The target is a PqqD family protein from a Gammaproteobacteria bacterium.

Target sequence: MTSITLDDKPLKNDACRMEELDDEILLYHPGNNKTLYINKSASIIWQLCTGEQTVADIISLIKDAYPAQPDDLEQDVIATLTELKDNDAVTMH

Starting nanobody, numbered sequentially along its chain: QVQLQESGGGLVQAGGSLRLSCAKSGRGYRTILVGWFRQAPGKEREFVAAILVEADIPNYADSVKGRFTILRDKGMNTAYLQMNSLEPEDTAVYYCAAKLPSPRTGELEGFWGQGTQVTVSS

All structures and binding effects described here are computed, not measured.

## Mutant 1: L108R

Relative to the starting design, L108R is predicted to strongly disfavor complex formation. Leu108, in the binder's CDR3, rests against the target's Asp57 and Leu61. Arginine could in principle pair with the aspartate, but the mutant has no reliable modelled placement, so a nonpolar side chain may suit this spot better.

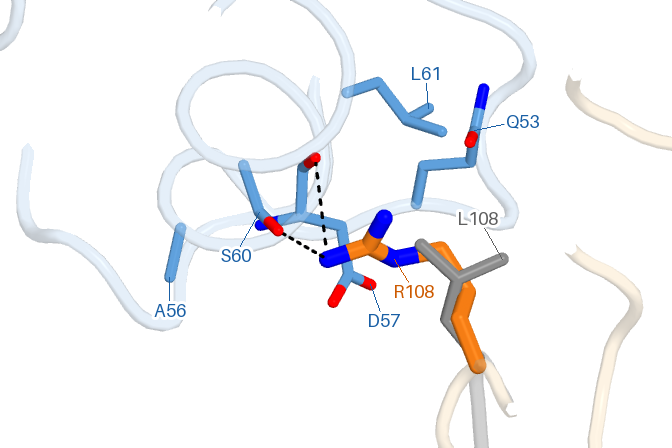
L108R, with the old side chain in gray, the new one in orange, and target residues including Asp57 and Leu61 in blue. Dashes in these pictures mark polar contacts in a single prediction; some don't hold up in repeat predictions, and the text doesn't count them.

## Mutant 2: A55L and K99Y

Per the model, A55L with K99Y probably lowers affinity sharply. Ala55 in CDR2 touches the target's Gln47, while Lys99 in CDR3 hydrogen-bonds to target Ser60 and forms a salt bridge with Asp64. Tyrosine cannot keep that charge pair, but without a dependable structure, neither mutation can be singled out.

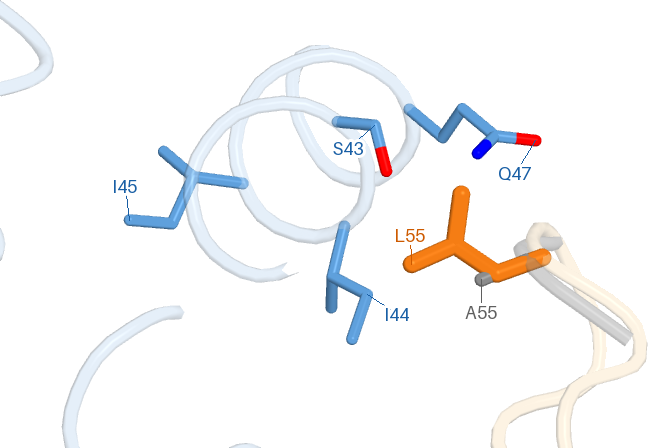
A55L, overlaid on the earlier design's pose, near target Ile44 and Gln47.

## Mutant 3: L33I

The L33I variant is expected to bind much less strongly than the running best. Leu33 in CDR1 lies against the target's Leu61, Asp64 and Ala65. Isoleucine is similarly nonpolar but branches closer to the backbone, which may spoil the fit. No convincing complex emerges to confirm this.

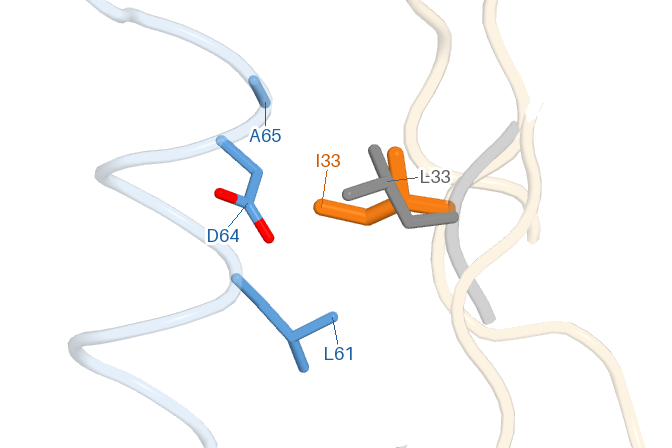
L33I, overlaid on the earlier design's pose, beside target Leu61, Asp64 and Ala65.

## Mutant 4: A55S and K99Y

In the prediction, A55S with K99Y seems to weigh heavily against complex formation. A small polar residue now replaces the alanine beside target Gln47, and the charge facing target Asp64 is again removed. The binding geometry is uncertain. Shared by both double mutants, K99Y is a plausible cause, though it is not tested alone.

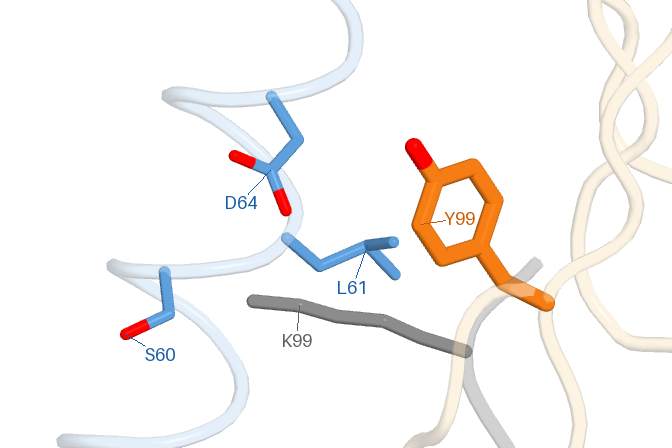
K99Y beside target Ser60, Leu61 and Asp64.

## Mutant 5: A55W

Computed affinity falls steeply with A55W. The binder's small alanine against target Gln47 becomes a bulky indole, and the model no longer places the nanobody with confidence. There may be too little room here for so large a ring.

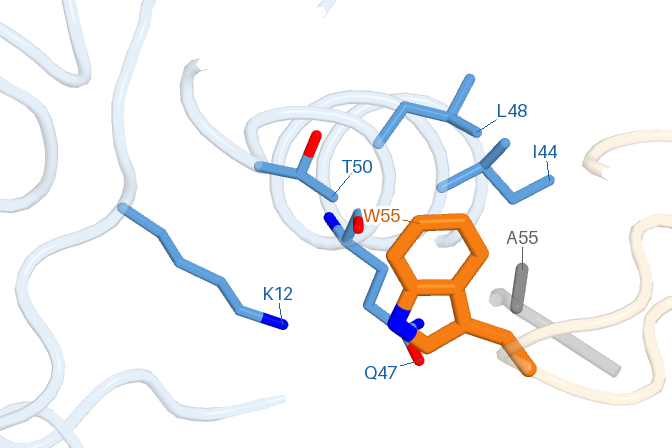
A55W, overlaid on the earlier design's pose, near target Ile44, Gln47 and Leu48.

## Mutant 6: E54G

The E54G variant is predicted to bind far more weakly than the running best. Glu54 in CDR2 leans on the target's Thr50. Glycine removes that side chain and may also loosen the loop, but the mutant complex is too uncertain to separate these effects.

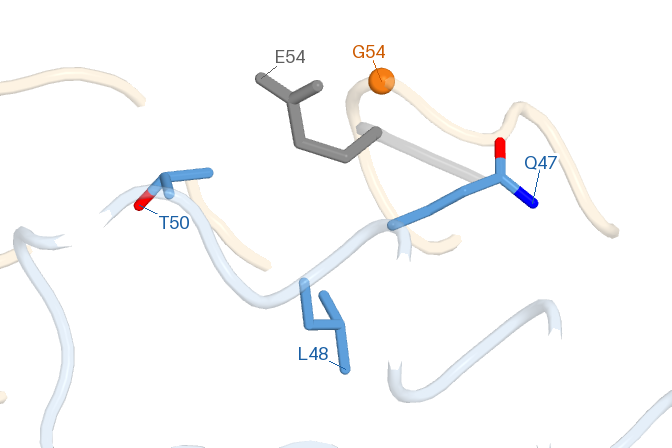
E54G, overlaid on the earlier design's pose, near target Gln47, Leu48 and Thr50.

## Mutant 7: L33G

Relative to the running best, still the starting design, L33G is modelled as disfavoring complex formation. Glycine gives up the leucine's contacts with target Leu61, Asp64 and Ala65. Elsewhere, the binder's Ala55 leaves target Gln47, while its Leu52 and the backbone of its Ile57 engage target Tyr66. These gains apparently fail to make up for the lost packing.

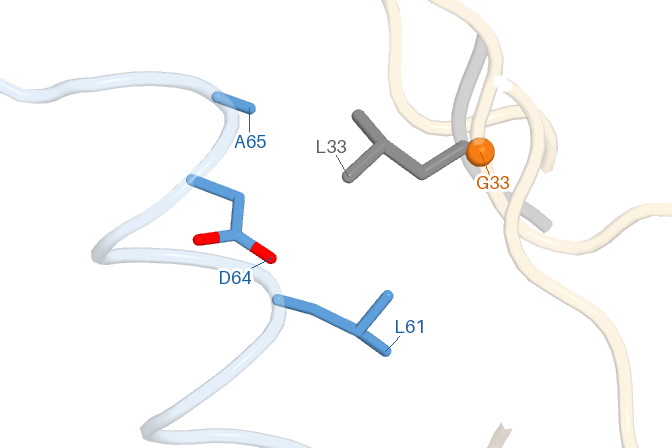
L33G beside target Leu61, Asp64 and Ala65.

## Mutant 8: I57F

Per the model, I57F probably boosts affinity. Ile57 in CDR2 contacts the target's Lys40 and Ile44. Phenylalanine keeps both and also meets target Tyr66, with packing and a backbone hydrogen bond. The larger aromatic side chain seems to cover this patch more fully. I57F is carried forward.

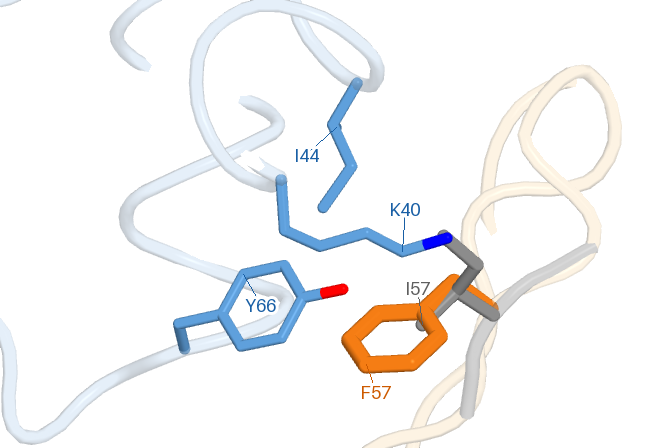
I57F among target Lys40, Ile44 and Tyr66.

## Mutant 9: I32Q and K99R

The variant with I32Q and K99R is expected to bind more strongly than the running best. In CDR1, Ile32 touches target Gln53 and Leu61, whereas Gln32 keeps only Leu61. In CDR3, Arg99 preserves the lysine's salt bridge to target Asp64 and, compared with the running best, adds a hydrogen bond to Ser60 and contact with Leu61. The binder's Phe57 loses its backbone bond to target Tyr66.

Arginine's longer reach and broad charged group may explain the gain, but the mutations arrive together, so neither can claim it. Both are kept.

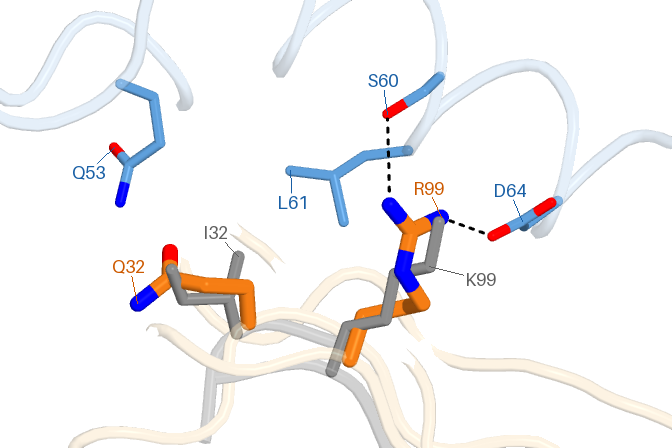
K99R and I32Q with target Gln53, Ser60, Leu61 and Asp64.

## Mutant 10: A50W

Against the new running best, A50W is predicted to hinder complex formation severely. Ala50 in CDR2 sits directly against the target's Ala65. Contact between such short side chains implies a close approach that tryptophan probably obstructs, and the model finds no trustworthy arrangement for the mutant.

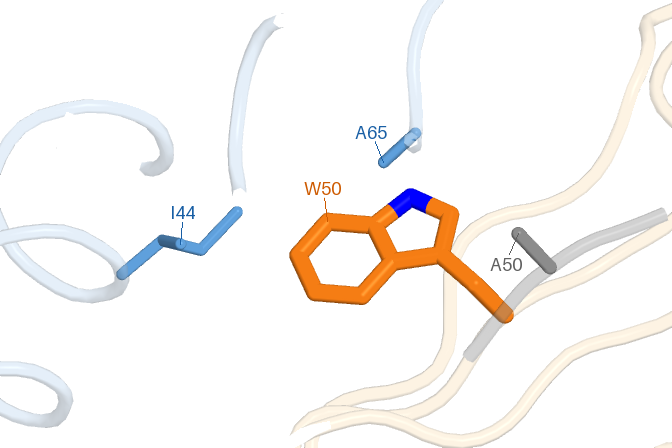
A50W near target Ile44 and Ala65.

## Mutant 11: L33A

The model suggests that L33A greatly lowers affinity. Where the binder's leucine spans target Leu61, Asp64 and Ala65, alanine only grazes Leu61. The binder's Leu52 and Phe57 backbone pick up interactions with target Tyr66, apparently without compensating. Lost packing is a likely cause, although the contacts do not explain why alanine costs more here than glycine does in the starting design.

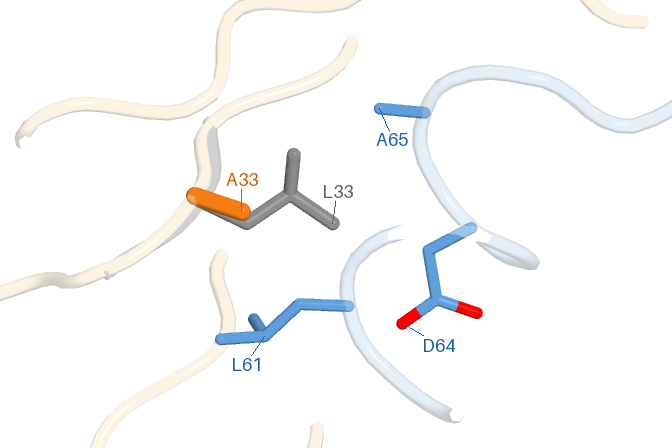
L33A beside target Leu61, Asp64 and Ala65.

## Mutant 12: L108I

The L108I variant is computed to bind less strongly than the running best. Either side chain at this CDR3 position lies against target Asp57 and Leu61, so the contacts alone do not explain the loss. Leucine's shape may simply fit better.

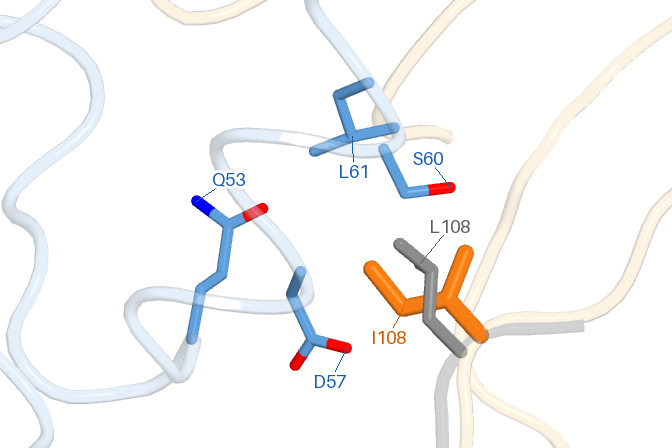
L108I near target Gln53, Asp57, Ser60 and Leu61.

## Mutant 13: P101R

Relative to the running best, P101R is predicted to favor complex formation. Pro101 in CDR3 makes no lasting contact with the target. Arginine reaches target Glu52 and Gln53, hydrogen-bonds to Gln53 and forms a salt bridge with Asp57. The binder's Arg30 also gains a salt bridge, to target Glu52. Positive charge appears to complement this acidic stretch, and P101R joins I57F, I32Q and K99R in the running best.

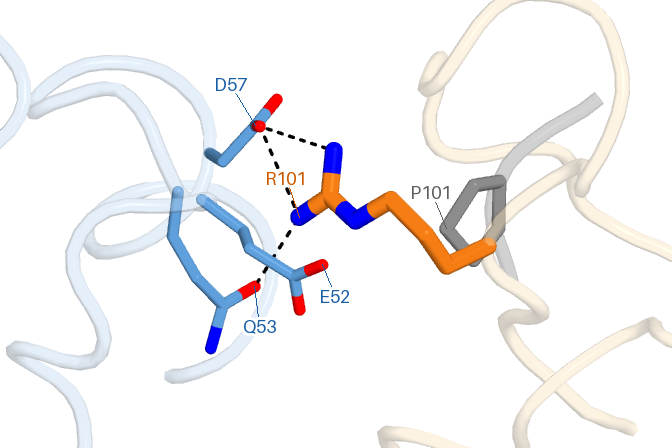
P101R with target Glu52, Gln53 and Asp57.

## Mutant 14: L33A with Arg101 present

Per the model, L33A now probably leaves affinity about unchanged. Alanine again trades the leucine's packing for a faint touch on target Leu61, and the binder's Leu52 and Phe57 backbone again engage target Tyr66. This time the binder's Arg99 also settles against target Asp64.

Only P101R distinguishes this design from mutant 11, so the interactions it brings may make Leu33 less necessary. A mutation's cost can depend on the rest of the interface. With no clear gain, Leu33 stays.

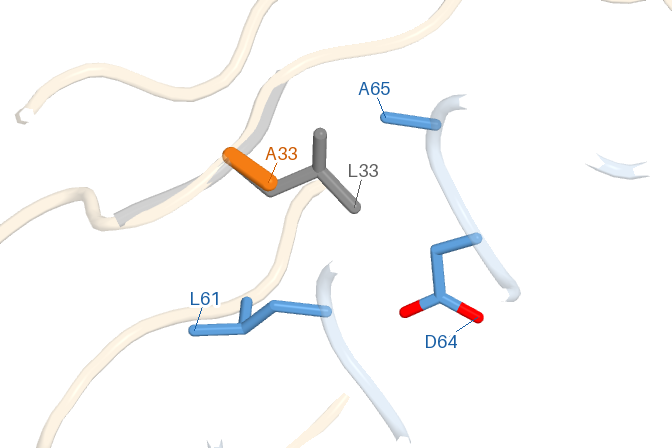
L33A with target Leu61, Asp64 and Ala65.

## Mutant 15: E54D

The E54D variant is expected to bind about as strongly as the running best. The shorter acid in CDR2 keeps the charge and the contact with target Thr50, and adds a hydrogen bond to target Gln53. A new hydrogen bond need not help, perhaps because it replaces bonds to water. Glu54 is retained.

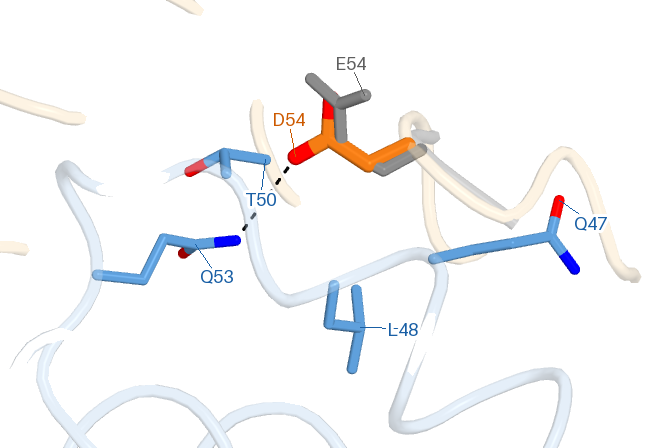
E54D near target Gln47, Leu48, Thr50 and Gln53.

## Mutant 16: A55F and F57Y

In the prediction, A55F with F57Y seems to disfavor complex formation. The binder's Phe55 touches target Ile44 and Gln47, as Ala55 already does. Its Tyr57, however, only brushes target Tyr66, where Phe57 rests on Lys40, Ile44 and Tyr66. That lost packing may explain the result, but either the added hydroxyl or the new ring nearby could be responsible.

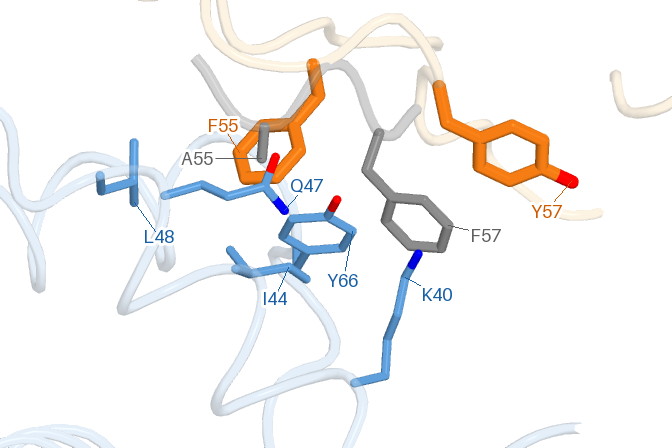
A55F and F57Y near target Lys40, Ile44, Gln47 and Tyr66.

## Mutant 17: A50V

Computed affinity hardly changes with A50V. Valine keeps the alanine's contact with target Ala65, while the binder's Leu52 loses touch with target Leu48. This CDR2 site seems to accept a little extra bulk without profiting from it, so Ala50 stays.

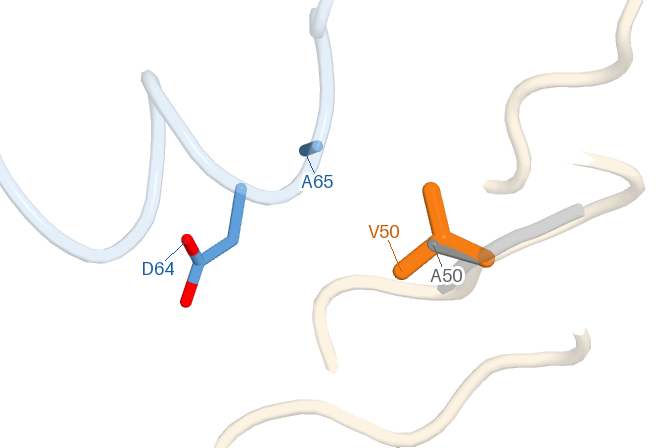
A50V beside target Asp64 and Ala65.

## Mutant 18: R99G

The R99G variant is predicted to bind less strongly than the running best. The binder's Arg99 lies along target Leu61 and pairs with Asp64, and glycine does neither. This supports a role for a long, positive side chain here, although it does not show that arginine beats lysine.

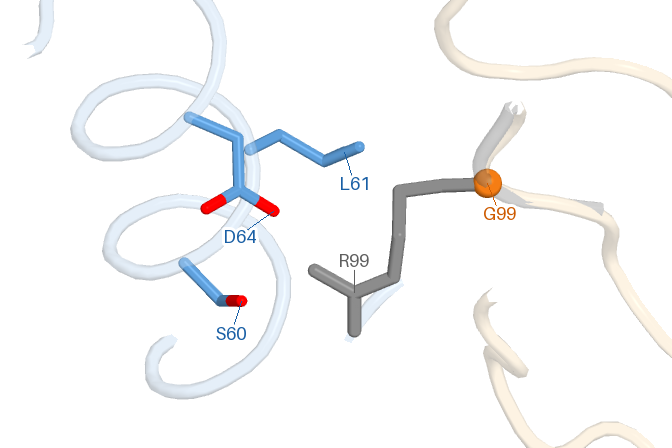
R99G beside target Ser60, Leu61 and Asp64.

## What this target wants

The best design overall is mutant 13, carrying I32Q, I57F, K99R and P101R. It is predicted to bind far better than the starting nanobody, and its interface is modelled with confidence.

Final sequence: QVQLQESGGGLVQAGGSLRLSCAKSGRGYRTQLVGWFRQAPGKEREFVAAILVEADFPNYADSVKGRFTILRDKGMNTAYLQMNSLEPEDTAVYYCAARLRSPRTGELEGFWGQGTQVTVSS

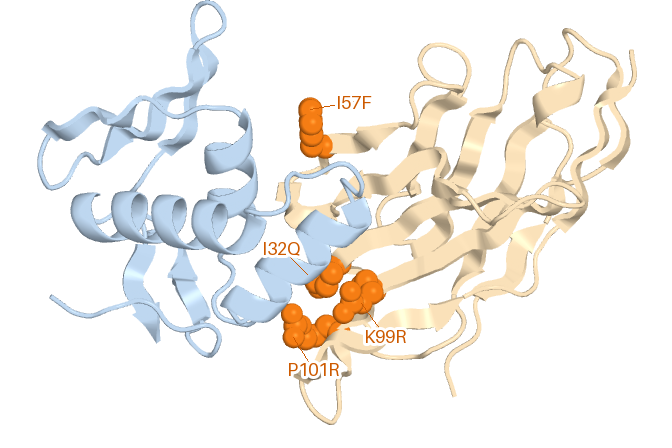
The whole final complex, with the target in pale blue, the binder in pale orange and the side chains that differ from the start as orange spheres.

The predictions favor long, positive side chains facing the target's acidic residues: the binder's Arg101 pairs with Asp57, its Arg99 with Asp64 and its Arg30 with Glu52. They also favor nonpolar cover on the target's helices, with phenylalanine at binder position 57 against Lys40, Ile44 and nearby Tyr66, and leucines at binder positions 33 and 108 around Leu61. The binder's Gln32, Phe47, Leu52 and Asn59 also contact the target, but their individual worth is untested.

Elsewhere in CDR2, the modelled interface accepts alanine or valine at position 50 and either acid at 54, and nothing tried improves on alanine at 55. The predictions argue against tryptophan at 50 or 55, glycine at 54 or 99, and arginine or isoleucine at 108. Tyrosine at 57 or 99 is suspect, though seen only in double mutants. Leu33 is best kept, since the only replacement that appears tolerated is alanine with Arg101 already in place.